Student: The target is a Cds6 C-terminal domain-containing protein from Burkholderiales, and its site spans helix, strand and loop residues.

The target sequence is MLLKLGYRVKPADSGPASQEVESTVKAWASAWAAKDVKAYLALYGKEFDPPGSQSRSAWEQERKLKITSKSKIEVRVDGLAVEVAGDKATAKFRQDYKAGALAVSSRKTLELIKRGDQWHIVKETVGG

The starting binder, a nanobody, is EVQLVESGGGLVQAGGSLRLSCVASGITSRYLDLAWYRQPPGNERDWVATISEDITYYADSVKGRFTVSRDNAKNTLYLQMNSLEPEDTATYYCWDDFYYIWGQGTLVTVSS

How do they meet?

Tutor: All structures and binding effects here are computed, and none of these binders has been made or assayed. Numbering runs sequentially along each chain, not by an antibody scheme. The target offers a charged stretch around E62, R63, K66 and K70, which all three binder CDR loops contact. CDR3 also covers the target's hydrophobic L102, V104 and V126, while the framework lies against the target loop from P51 to Q54.

Student: What do the binder substitutions F98D and H-for-Y at the next position, Y99H, do in round 1?

Tutor: They are predicted to be very helpful, and become the baseline, the best design so far, on which further substitutions are made. In CDR3, F98 rests against target Y97, L102 and V104; the smaller D98 keeps only L102, and H99 retains tyrosine's contact with target V104. An acid may suit the nearby target K66, but the contacts alone don't explain the gain.

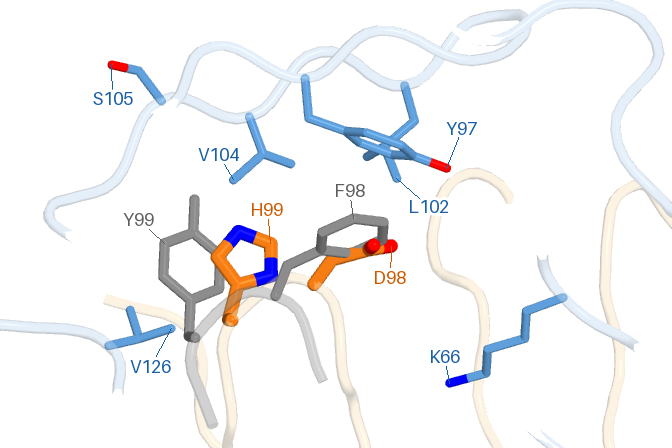
F98D and Y99H near target K66, L102 and V104, with old side chains gray, new ones orange and target residues blue. The close-ups each come from a single predicted structure, whose polar contacts are dashed; the discussion ignores those that don't recur across predictions.

Student: Round 2 tries T50R, E53V and D97W. What happens?

Tutor: The predicted effect is strongly negative, and the variant has no reliable pose. In the baseline, T50 hydrogen-bonds to target E62, E53 touches target K70, and D97 forms salt bridges with target R63 and K66. Removing two acids and adding arginine plausibly suits this basic stretch poorly.

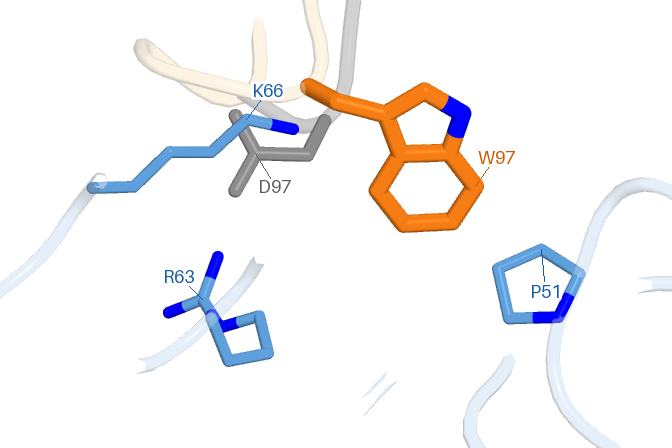
D97W with target P51, R63 and K66.

Student: And S52K, H99K and Y100R in round 3?

Tutor: These are predicted to be very harmful, with no dependable placement of the binder. They replace S52's hydrogen bond donor to target S69, H99 against target V104, and Y100 against target P51, E124 and V126. Three added positive charges may be unwelcome beside the target's own.

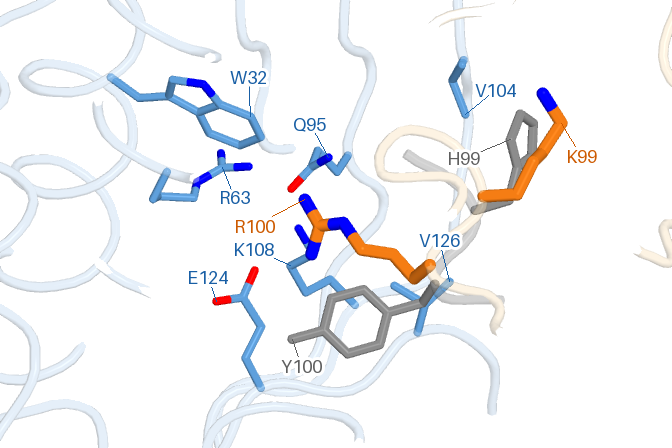
Y100R and H99K, laid onto the earlier design's pose, with target R63, V104 and E124.

Student: How do Y57F, H99E and Y100I fare in round 4?

Tutor: Their predicted effect is large and negative. F57 still meets target L65 and S69, and I100 keeps tyrosine's partners while adding target K108 and T125. E99, however, only grazes target V104. That loosened packing may matter, though no substitution is isolated.

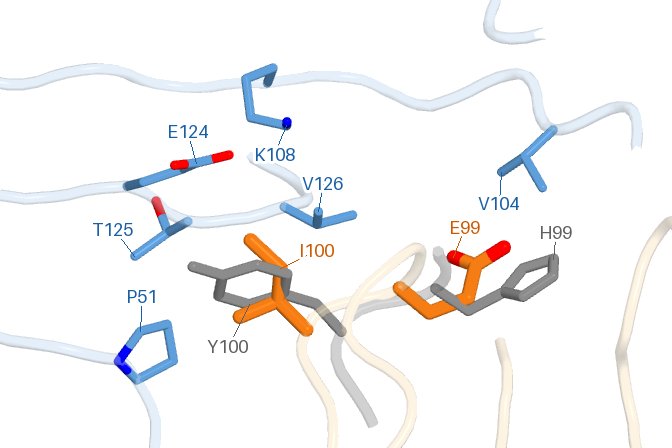
Y100I and H99E with target P51, V104, E124 and V126.

Student: What about round 5, with E53R, W95F and D98M?

Tutor: The set is predicted to be very harmful, and its pose is too uncertain to read. The original residues touch target K70, P51 and L102, respectively. Again two acids go and an arginine arrives, so charge repulsion is a possible cause.

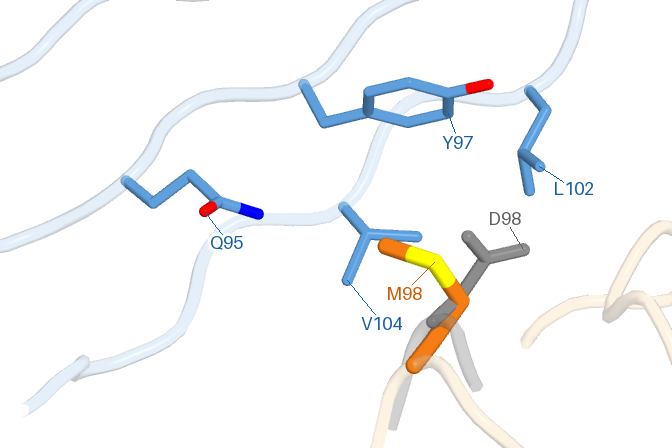
D98M with target Y97, L102 and V104.

Student: Round 6 brings Y31R, S52R and Y57K. What follows?

Tutor: The predicted effect is negative. R52 gains a salt bridge to target E62, but R31 loses tyrosine's contact with target A101, and K57 keeps target L65 while letting go of S69. One new ion pair apparently cannot offset the other changes.

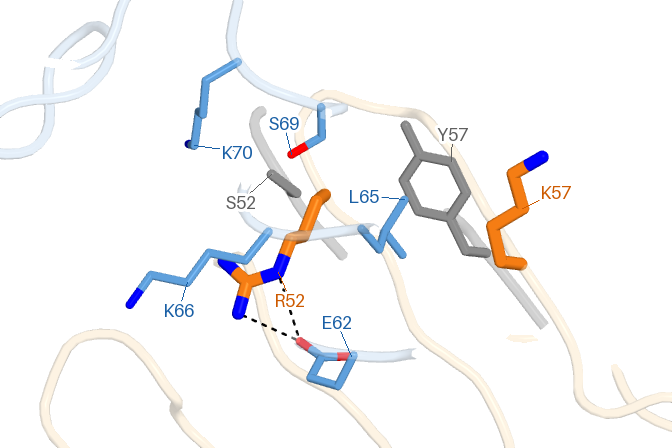
S52R and Y57K with target E62, L65, K66 and S69.

Student: What do I55K and D97S do in round 7?

Tutor: They are predicted to be helpful, and both enter the baseline. Binder position 55 makes no stable contact either way. S97 gives up aspartate's salt bridges to target R63 and K66, still touches K66, and hydrogen-bonds to target E62. Since D97 sits close to that acid in the starting design, a neutral hydroxyl may relieve repulsion.

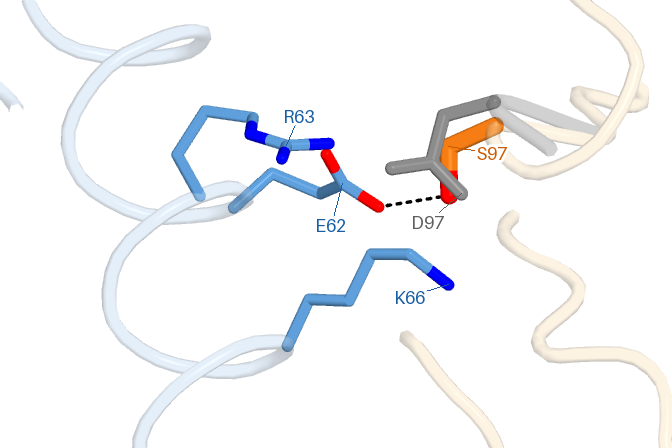
D97S with target E62, R63 and K66.

Student: And round 8, with S52G, D98F and H99K?

Tutor: That combination is predicted to be very harmful. G52 loses serine's hydrogen bonds to target S69 and K70, and K99 scarcely reaches target V104. F98 spreads over target W32, Y97, L102 and V104, but forfeits the salt bridge that D98 makes to target K66 in this baseline.

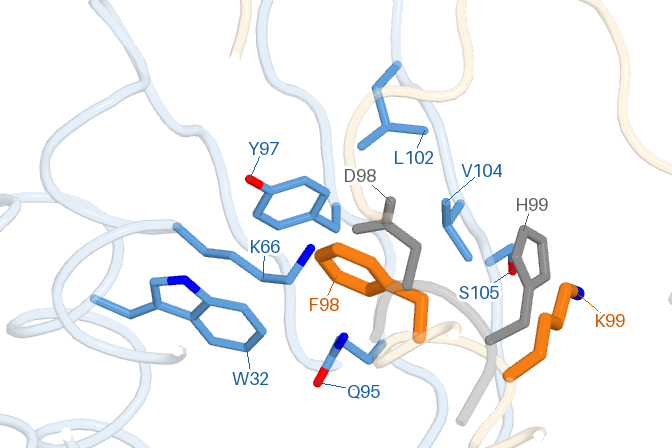
D98F and H99K with target W32, K66, Y97, L102 and V104.

Student: Round 9 pairs Y57F with Y100L. How does that go?

Tutor: The pair is predicted to be harmless but no improvement, so the baseline stands. F57 preserves the packing against target L65 and S69. L100 loses target P51 and the hydrogen bond to target E124, yet still lies against E124 and V126. Neither tyrosine hydroxyl seems essential.

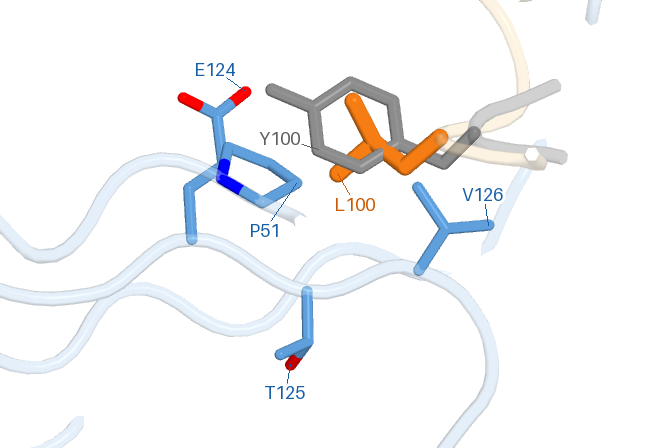
Y100L with target P51, E124, T125 and V126.

Student: What comes of S97E and Y100A in round 10?

Tutor: Here the predicted effect is negative. E97 restores salt bridges to target R63 and K66 but brings its charge close to target E124. A100 retains only target V126 among tyrosine's partners. Either repulsion or lost packing could be responsible.

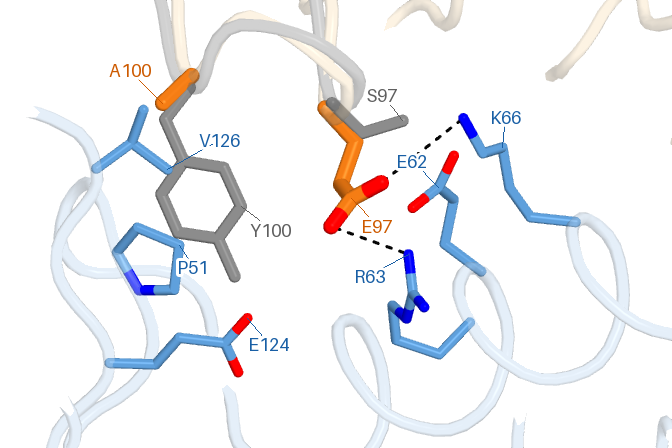
S97E and Y100A with target R63, K66, E124 and V126.

Student: And K55S, D98F and H99F in round 11?

Tutor: Together they are predicted to be harmful. Binder position 55 remains without a stable partner, F99 keeps target V104, and F98 adds hydrophobic contacts. Target K66, though, loses its salt bridges to both binder D98 and D33, which may outweigh the added packing.

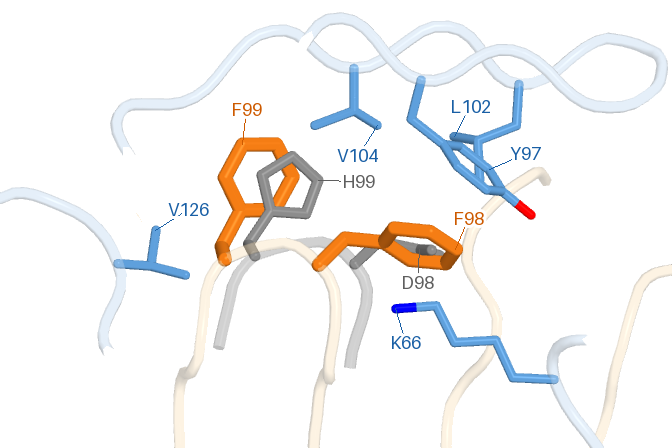
D98F and H99F with target K66, Y97, L102 and V104.

Student: Round 12 tries D98V and H99Y. What is the result?

Tutor: A negative effect is predicted. V98 trades the salt bridge with target K66 and contact with L102 for packing against target Y97 and V104. Y99 stays on V104, while binder S97 loses its hydrogen bond to target E62. The polar losses are a possible explanation.

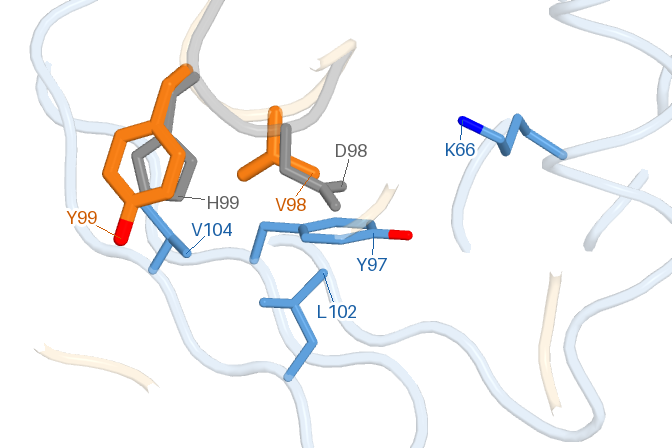
D98V and H99Y with target K66, Y97, L102 and V104.

Student: What about D33P and S52P in round 13?

Tutor: The prolines are predicted to be very harmful. In CDR1, D33 forms salt bridges with target K66 and K70, whereas P33 just touches target L102. P52 loses serine's hydroxyl, though a backbone hydrogen bond links it to K70. Lost charge pairing is a likely cost, and proline may also constrain the backbone unfavorably.

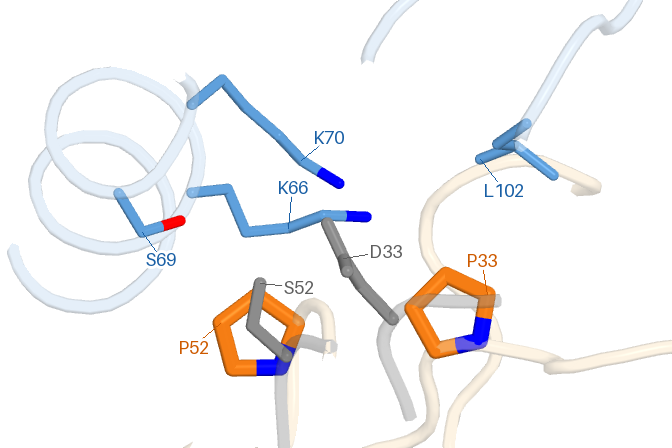
S52P and D33P with target K66, S69, K70 and L102.

Student: How do Y31W, D33M and H99G do in round 14?

Tutor: Their predicted effect is strongly negative. M33 lies along target E62, L65 and K66 but has no charge to pair with the lysines. W31 leaves target A101, and G99 leaves target V104. With three positions giving up partners at once, the blame cannot be divided.

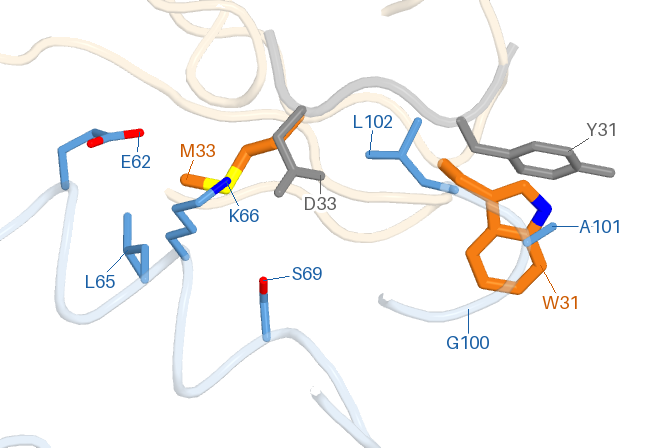
D33M and Y31W with target E62, L65, K66, A101 and L102.

Student: Round 15 combines Y57V and Y100K. What happens?

Tutor: This is predicted to be very harmful. The shorter V57 reaches target L65 but no longer S69. K100 forms a salt bridge with target E124, yet loses target P51 and approaches the positive target R63. A charge here probably has to suit both charged neighbors.

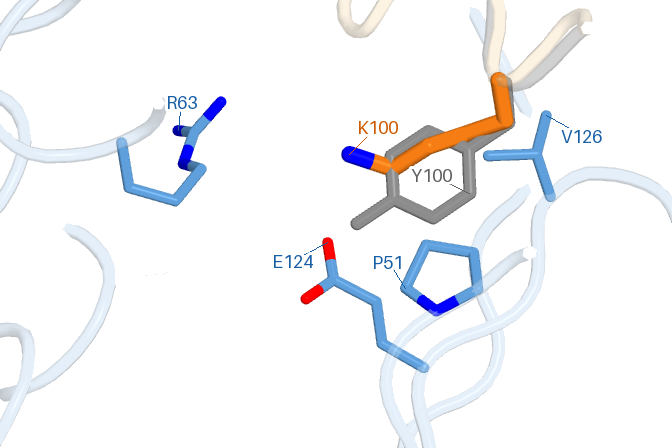
Y100K with target P51, R63, E124 and V126.

Student: And W95N with S97N in round 16?

Tutor: A large negative effect is predicted. N97 keeps the hydrogen bond to target E62, but N95 loses tryptophan's packing against target P51. Binder D33 and D98 also lose their salt bridges to target K66, with D98 pairing with target R63 instead. The large ring may help organize this region.

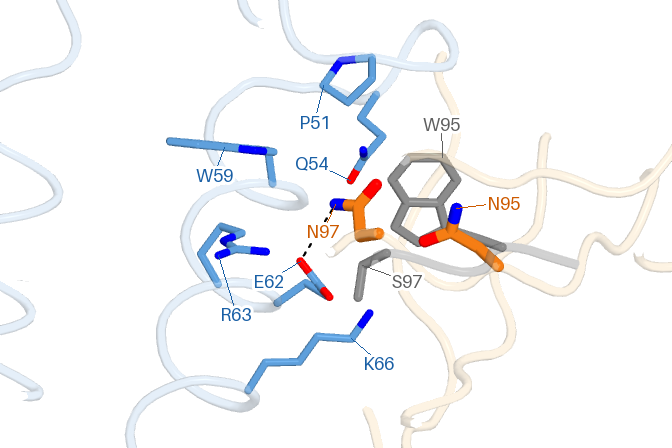
S97N and W95N with target P51, E62, R63 and K66.

Student: What do L32I and W95H do in round 17?

Tutor: They are predicted to be harmful. I32 touches target L102 just as leucine does. H95 hydrogen-bonds to target E62 while binder S97 stops doing so, and neither H95 nor Y100 now covers target P51. This again suggests that covering the proline is valuable.

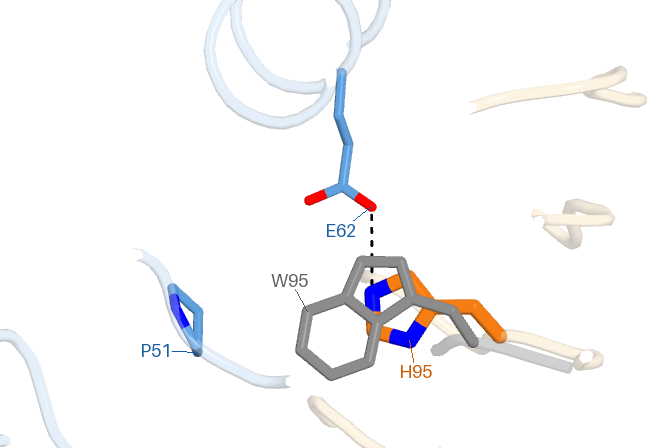
W95H with target P51 and E62.

Student: Round 18 has T28F and D98W. How does it turn out?

Tutor: The predicted effect is neutral, and the baseline is unchanged. Binder position 28 has no lasting contact before or after. W98 covers target W32, K66, Y97, L102 and V104, perhaps enough to compensate for K66 losing its salt bridges to binder positions 33 and 98. An acid at 98 is therefore not the only workable choice.

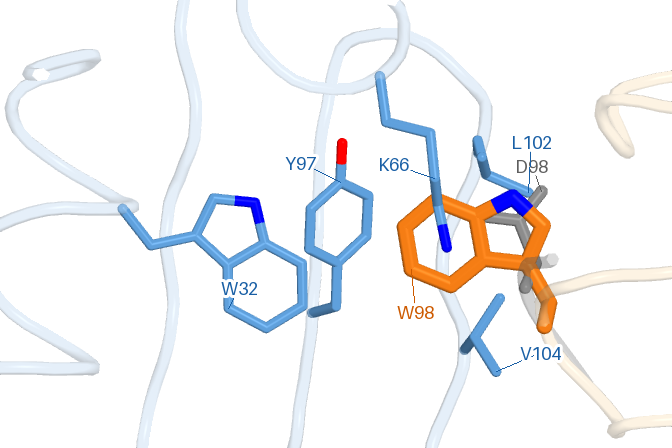
D98W with target W32, K66, Y97, L102 and V104.

Student: What about R30E, L32V and S52A in round 19?

Tutor: The predicted effect is positive, and all three join the baseline. E30, like arginine, has no stable partner, and V32 keeps target L102. A52 gives up the hydrogen bonds to target S69 and K70. These contacts don't explain the gain, though a more negative binder may complement the target's lysines.

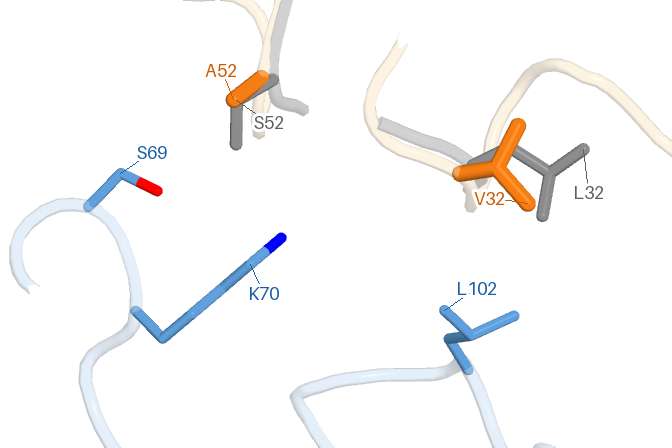
S52A and L32V with target S69, K70 and L102.

Student: Which design comes out best overall?

Tutor: The round 19 design, carrying R30E, L32V, S52A, I55K, D97S, F98D and Y99H. It is predicted to be far better than the start, and its interface is modelled with confidence.

Its sequence is EVQLVESGGGLVQAGGSLRLSCVASGITSEYVDLAWYRQPPGNERDWVATIAEDKTYYADSVKGRFTVSRDNAKNTLYLQMNSLEPEDTATYYCWDSDHYIWGQGTLVTVSS

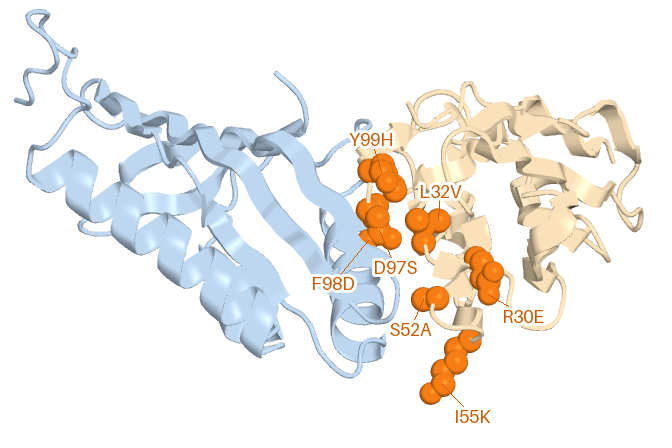
The whole final complex, with the target pale blue, the binder pale orange and side chains that differ from the start as orange spheres.

Student: So what does this target want from a binder?

Tutor: The predictions favor acids facing the target's lysines: binder D33 with K66 and K70, E53 with K70, and D98 with K66, although tryptophan is tolerated at 98. At binder position 97, amid mixed charges, they favor a small, neutral hydrogen-bonding side chain.

Around that center, they favor binder W95 against target P51, Y31 and V32 against target L102, H99 against target V104, an aromatic at 57 against target L65, and tyrosine or leucine at 100 against target V126. Framework Y37, R45, W47 and W102 supply further contacts but are never varied.

They disfavor adding several positive charges at the interface, removing the acid at 33, and replacing W95 with smaller residues. Because every round combines substitutions, each single-position preference remains an inference.